# Mutations in a nanobody designed against the quinol monooxygenase YgiN

Target, YgiN from Desulfovibrio: MDSIKIVAEIKLKPEYRQELFPVLQALVEGSLTETGNNVYDLTENMSLPGHFFVIEEWKSDKAIEEHNETPHFKAFVTAIDVKGVALSITKPKSLF

Starting binder, a 120-residue nanobody (VHH): QVQLVESGGGLVQPGGSLRLSCAASGFTFSKHAMSWVRQAPGEGFEWVSSIDKGGSTIDGDSAKGRFTTSRDDAKNTLYLQMSNLQPEDTGVYYCATYEIDRDYDLTRSWGQGTQVTVSS

Structure prediction before any mutation:
């Protein structure tokens, strides 16, 4: 069974970093406890402060569906949505 | 169809307490995570807290130590117990539930809000 890679992108104004830190921390910590998760790494573009990437790997589509129902993911989505921030999702495939 | 109706807001003095309620209908309340969101006058929306279907909570900075979110699934009601209220807690408080499909499209359901005013 091939795992599923996700690169999620979030573009925040720098002033939102401090306000959203609790929900971002809860998202990462909660996601790492999910048995279906292989990788969950919140990163920031070194050249563009406030531009975040979440580098993710999941064991299956079902694991992603379960993740989307977790309280840490729903709290995160609610918090960024009320700030007008969109979540952009890419599912890259390894070539080699 | 989803309906959410908040109540329990009012005028309180600094240091006071209020308990907000959110009556839910039109969906299976016990199977959904719920959130509290607020908007202060002249400001954007702020996430306050979320509670999962198992009763576990995640609190924003504004709620930690002062607000307690709970749910009563038998009554289809979400609660926010607020204590030690300060003028900066003034705003309209909304309950909300979100559905996220596999394509990450959001379905939002919010109530009409209840006004909380903290002033001397």

The site was largely helical, centred on target residues N68 to V82 and flanked by V23 on another helix and I89 on a strand. It combined nonpolar side chains (P71, F73, A75, V77 and V82) with charged ones (E69, K74 and D81). The binder met it with all three CDR loops and several framework residues. Numbering is sequential along each chain and follows no antibody scheme.

All structures and effects described here came from computational prediction and may not reflect real binding. Each mutant was compared with its parent sequence, the best design at that point.

## S50N

Binder S50, in CDR2, rested against target A75. Adding S50N was predicted to make binding much weaker. The mutant could not be placed reliably on the target, possibly because asparagine needed more room than the helix face allowed. Serine was retained.

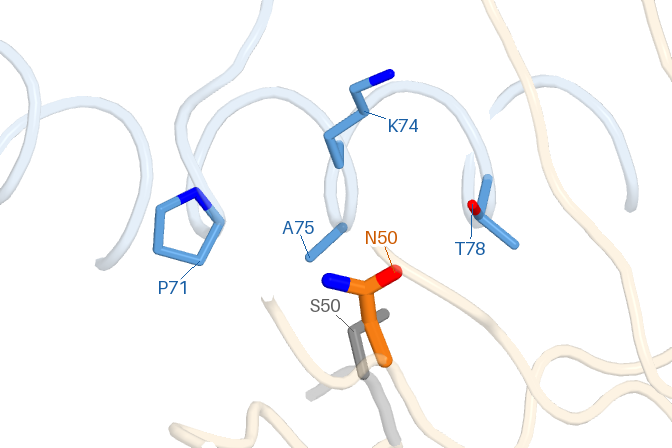
S50N is shown with target P71, K74, A75 and T78, with the old side chain in gray, the new one in orange and target residues in blue. In every panel, a dashed line is a polar contact in that particular model; the text goes by what most predictions agree on, which may be fewer bonds.

## Y104T

Binder Y104, in CDR3, contacted target N68, F73 and I89. Once Y104T was introduced, the modelled binding became neither tighter nor weaker. Threonine kept only the I89 contact, suggesting that the ring contributed little net benefit. The mutation was not carried forward.

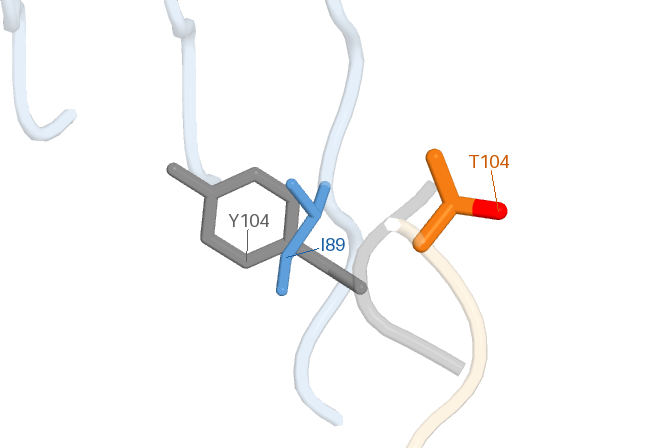
Y104T is shown beside target I89, with the old binder laid onto the new pose.

## Y104G

Y104G removed the same binder side chain from target N68, F73 and I89 altogether. With it in place, predicted binding was about the same as for the parent sequence. Glycine only grazed I89, again implying that the tyrosine was dispensable in this background. The parent sequence was unchanged.

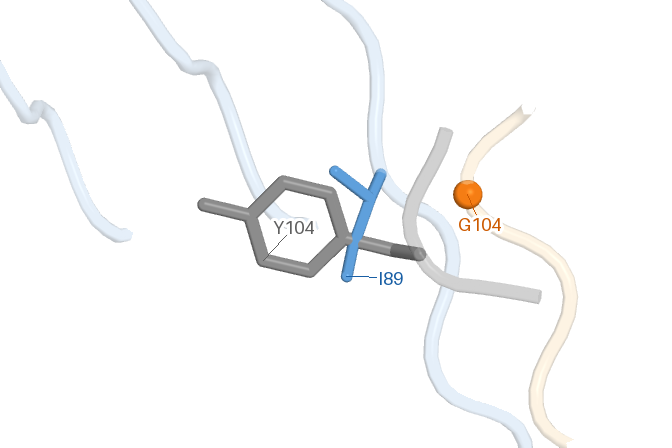
Y104G is shown near target I89, with the old binder superimposed on the new pose.

## D52S

Binder D52, in CDR2, lay against target P71. With D52S in place, the binder outperformed the parent sequence in the prediction. Serine contacted target T70 as well as P71. A smaller, neutral side chain probably fitted more closely, and it may also have relieved repulsion from target E69. This mutant became the parent sequence.

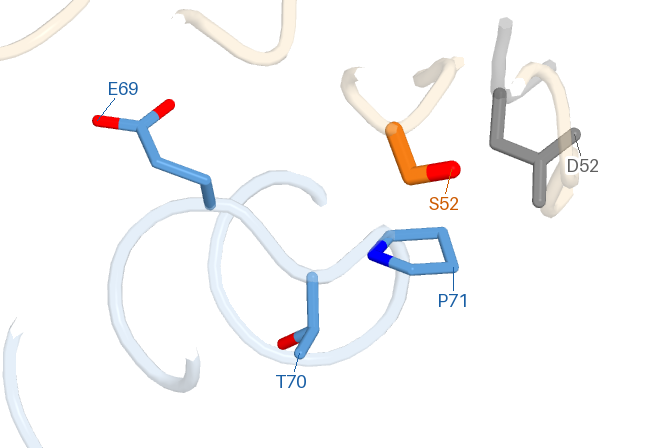
D52S is shown with target E69, T70 and P71.

## S52V and Y98G

Binder S52 touched target T70 and P71. Binder Y98, in CDR3, lay across target V77, T78 and D81, with a hydrogen bond to D81 and a backbone hydrogen bond to K74. Adding S52V and Y98G was expected to weaken binding greatly. No dependable model of the complex emerged. Loss of the tyrosine's packing or crowding by the branched valine could have been responsible, but the effects were not separated. Neither mutation was kept.

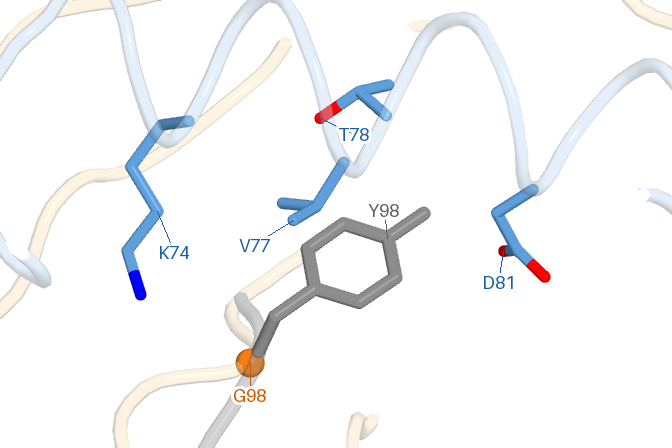
Y98G is shown with target K74, V77, T78 and D81, with the mutant laid onto the parent's pose.

## A33N and Y98H

Binder A33, in CDR1, contacted target E69 and K74 and made a backbone hydrogen bond to E69, while binder Y98 engaged K74, V77, T78 and D81. Once A33N and Y98H were introduced, the nanobody was predicted to bind about as tightly as before.

N33 touched only K74, and H98 contacted and hydrogen-bonded to T78 and D81. Elsewhere, binder F45 gained a backbone hydrogen bond to target K83 and binder I58 reached target A26, but binder E46 approached the like-charged target E19. Binder S35 and W47 lost contact with T78, and W47 also with A75. These gains and losses may have cancelled, with histidine partly standing in for tyrosine as a polar ring. The pair was not adopted.

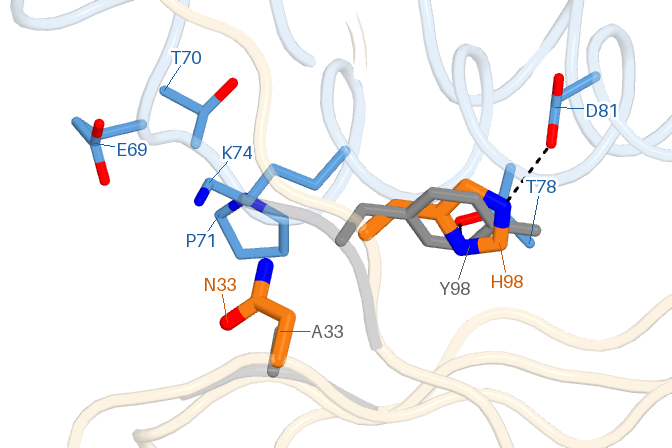
Y98H and A33N are shown with target E69, T70, P71, K74, T78 and D81, with the old binder laid onto the new pose.

## I100M

Binder I100, in CDR3, sat against target F73 and I89. With I100M in place, computed binding was weaker than for the parent sequence. Methionine kept F73, reached target V77 and L87 and made a backbone hydrogen bond to N68, but it left I89, and binder S52 lost target T70. The new contacts evidently did not compensate, perhaps because the more rigid isoleucine suited this nonpolar patch better. I100 was retained.

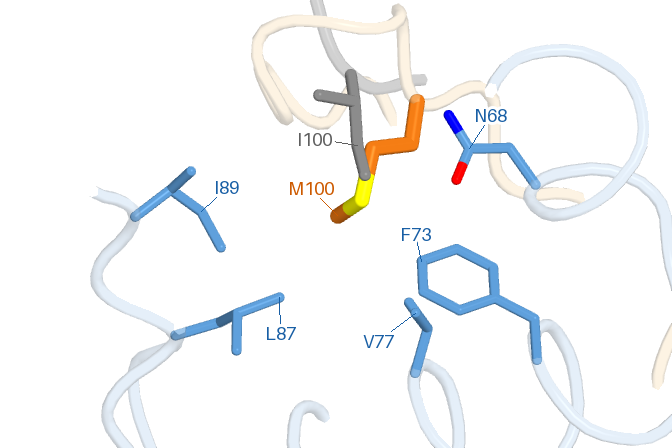
I100M is shown with target N68, F73, V77, L87 and I89.

## S50Q

In the current parent sequence, binder S50 contacted target K74 and A75 and hydrogen-bonded to the A75 backbone. With S50Q in place, the binder was predicted to underperform the parent sequence by a wide margin. Its position on the target was uncertain. As with asparagine, the amide was probably too large for a space suited to a short hydroxyl side chain. The mutation was discarded.

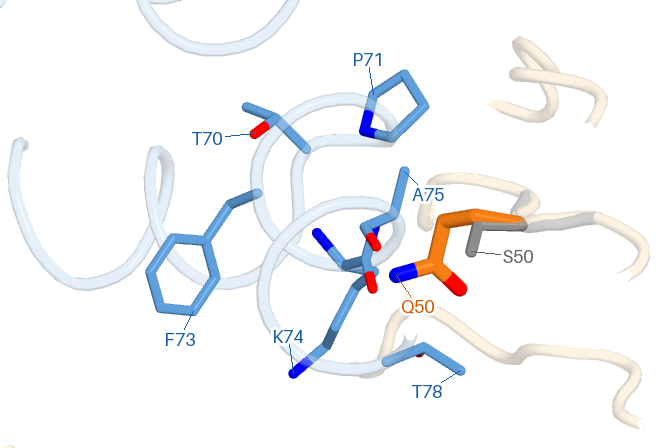
S50Q is shown with target T70, P71, F73, K74, A75 and T78, with the mutant laid onto the parent's pose.

## S56H

Binder S56, in CDR2, only brushed target P71. Adding S56H made no appreciable difference to predicted binding. Histidine's contact with P71 was equally marginal, as would suit a position at the rim of the interface. S56 was kept.

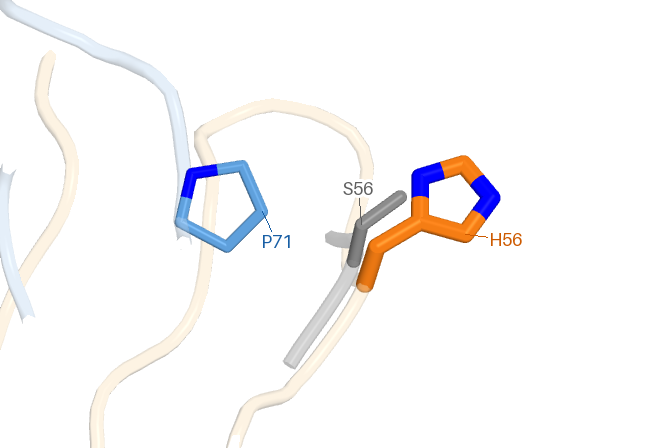
S56H is shown beside target P71.

## Y98R

Binder Y98 covered target V77, T78 and D81 and formed hydrogen bonds with K74 and D81. Once Y98R was introduced, the nanobody became a much weaker binder in the prediction. Although arginine could in principle pair with D81, no reliable bound arrangement was found. Its long, charged side chain may have replaced the ring poorly, particularly near target K74. Tyrosine was retained.

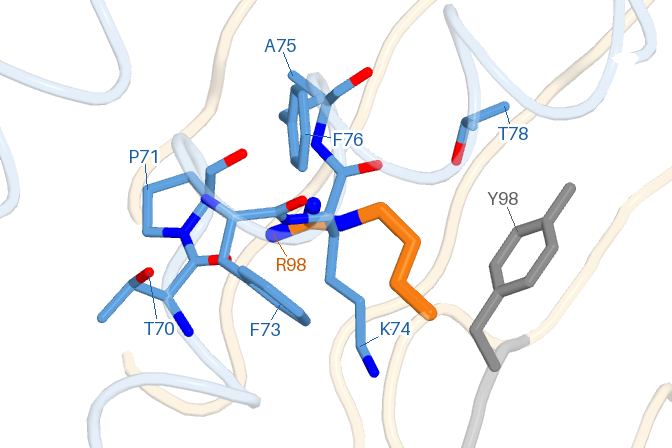
Y98R is shown with target T70, P71, F73, K74, A75, F76 and T78, with the mutant superimposed on the parent's pose.

## Y104L

Binder Y104 now contacted target I89 and K91 and hydrogen-bonded to K91. With Y104L in place, predicted binding was stronger than for the parent sequence. Leucine gave up the hydrogen bond but lay along target I89, T90 and K91. It plausibly fitted this strand and the adjoining loop better than tyrosine, while supplying nonpolar surface that threonine and glycine had lacked in the earlier background. Y104L joined D52S in the parent sequence.

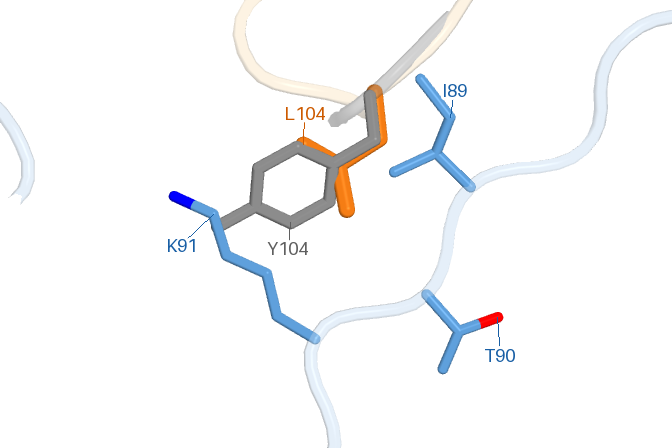
Y104L is shown with target I89, T90 and K91.

## Y98R in the L104 background

In the new parent sequence, binder Y98 still engaged target K74, V77, T78 and D81. With Y98R in place, the modelled binder fell far short of the parent sequence. The complex again could not be predicted with confidence, so leucine at 104 did not appear to make arginine any more acceptable. The mutation was dropped.

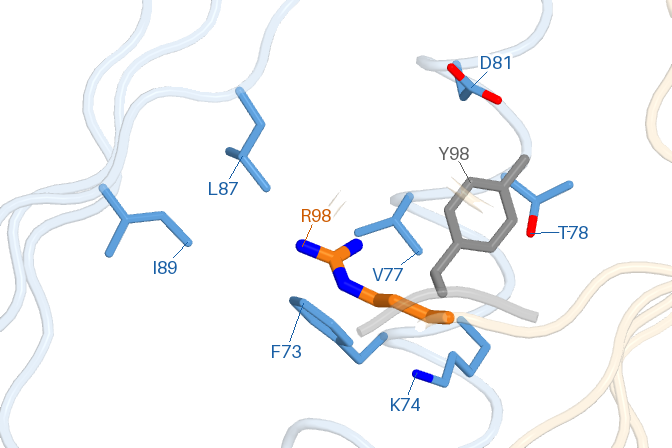
Y98R is shown with target F73, K74, V77, T78, D81, L87 and I89, with the mutant laid onto the parent's pose.

## S35W

Binder S35, in CDR1, touched and hydrogen-bonded to target T78. Adding S35W was expected to make binding far weaker. The mutant had no well-defined placement on the target. Tryptophan removed the hydroxyl and probably introduced more bulk than could fit against the helix. S35 was kept.

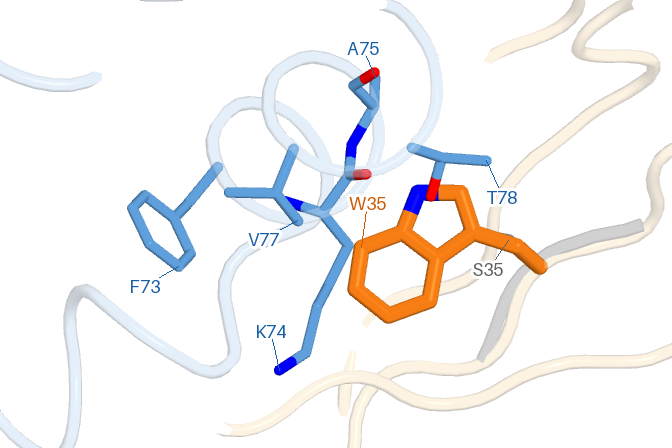
S35W is shown with target F73, K74, A75, V77 and T78, with the mutant superimposed on the parent's pose.

## S52G and K53N

In CDR2, binder S52 contacted target T70 and P71, and binder K53 scarcely reached target E69. Once S52G and K53N were introduced, the nanobody was predicted to bind more tightly.

G52 only skimmed E69, T70 and P71, whereas N53 settled against E69 and formed a backbone-to-backbone hydrogen bond with it. Binder Y98 also gained packing against target K74. Glycine and asparagine both tolerate unusual backbone angles and may have let the loop approach more closely, although neither mutation could be credited alone. Both entered the parent sequence.

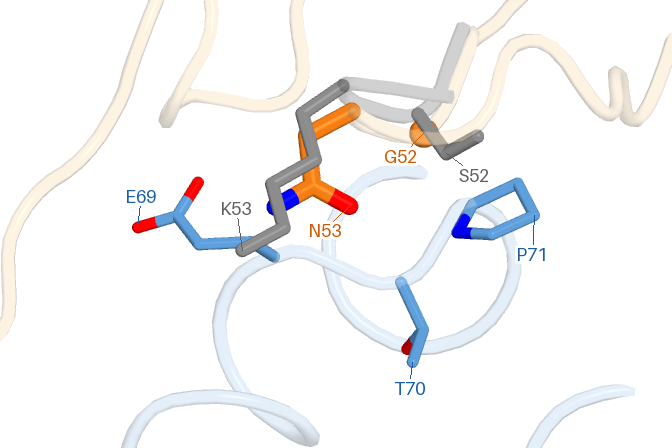
S52G and K53N are shown with target E69, T70 and P71.

## G52R

Binder G52 made only glancing contact with target E69, T70 and P71. With G52R in place, computed binding was much weaker than for the parent sequence. No trustworthy pose was obtained. Arginine's bulk probably outweighed any attraction to E69, consistent with the small residues at this position in the favored mutants. Glycine was retained.

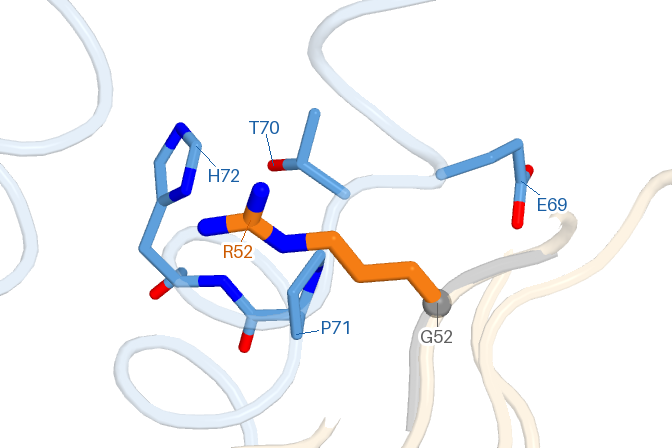
G52R is shown with target E69, T70, P71 and H72, with the mutant laid onto the parent's pose.

## Y98E

Binder Y98 lay against target K74, V77, T78 and D81, with its hydrogen bonds to K74 and D81 intact. With Y98E in place, the binder was predicted to underperform the parent sequence. Glutamate kept the backbone hydrogen bond to K74, still contacted V77, T78 and D81, and hydrogen-bonded to T78. However, it lost the packing against K74 and set a negative charge beside D81 in place of a hydrogen bond, which likely explained the decline. The mutation was not kept.

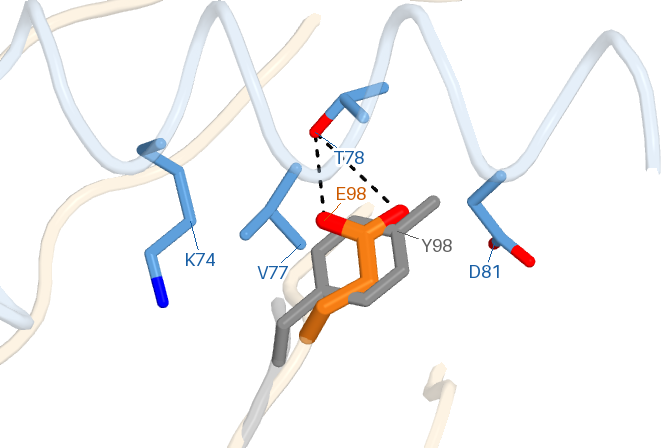
Y98E is shown with target K74, V77, T78 and D81.

## The final design: D52G, K53N and Y104L

Best sequence overall: QVQLVESGGGLVQPGGSLRLSCAASGFTFSKHAMSWVRQAPGEGFEWVSSIGNGGSTIDGDSAKGRFTTSRDDAKNTLYLQMSNLQPEDTGVYYCATYEIDRDLDLTRSWGQGTQVTVSS

This design carried D52G (by way of D52S), K53N and Y104L. It was predicted to bind far better than the starting nanobody, and its interface was modelled with confidence.

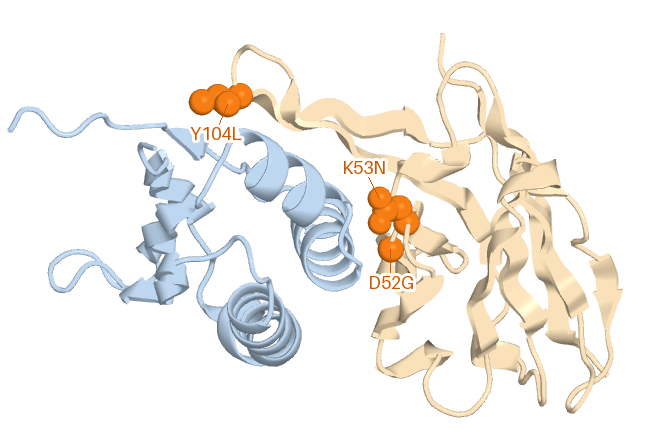
The final complex is shown with the target in pale blue, the binder in pale orange and the side chains that differ from the start as orange spheres.

Against the central target helix, the predictions favored small hydroxyl side chains at binder positions 35 and 50, hydrogen-bonded to target T78 and the A75 backbone, respectively. At binder 98 they favored a ring able to hydrogen-bond to target D81: tyrosine was retained, and histidine was tolerated alongside A33N. Near target E69 to P71, they preferred a small, neutral residue at binder 52, with G52 and N53 together faring best. Branched aliphatic residues suited the strand side, with binder I100 on target F73 and I89, and binder L104 along I89 to K91.

Other modelled contacts were never varied. Binder V37, F45 and W110 surrounded target V82, binder W47 and I58 covered the surface around target A75, and binder R108 formed a salt bridge with target D81.

The predictions disfavored larger side chains at binder 35, 50 and 52, methionine at 100, and arginine or glutamate at 98. Overall, they favored a close fit over added bulk, even when the larger residue offered a charge complementary to the nearby target surface.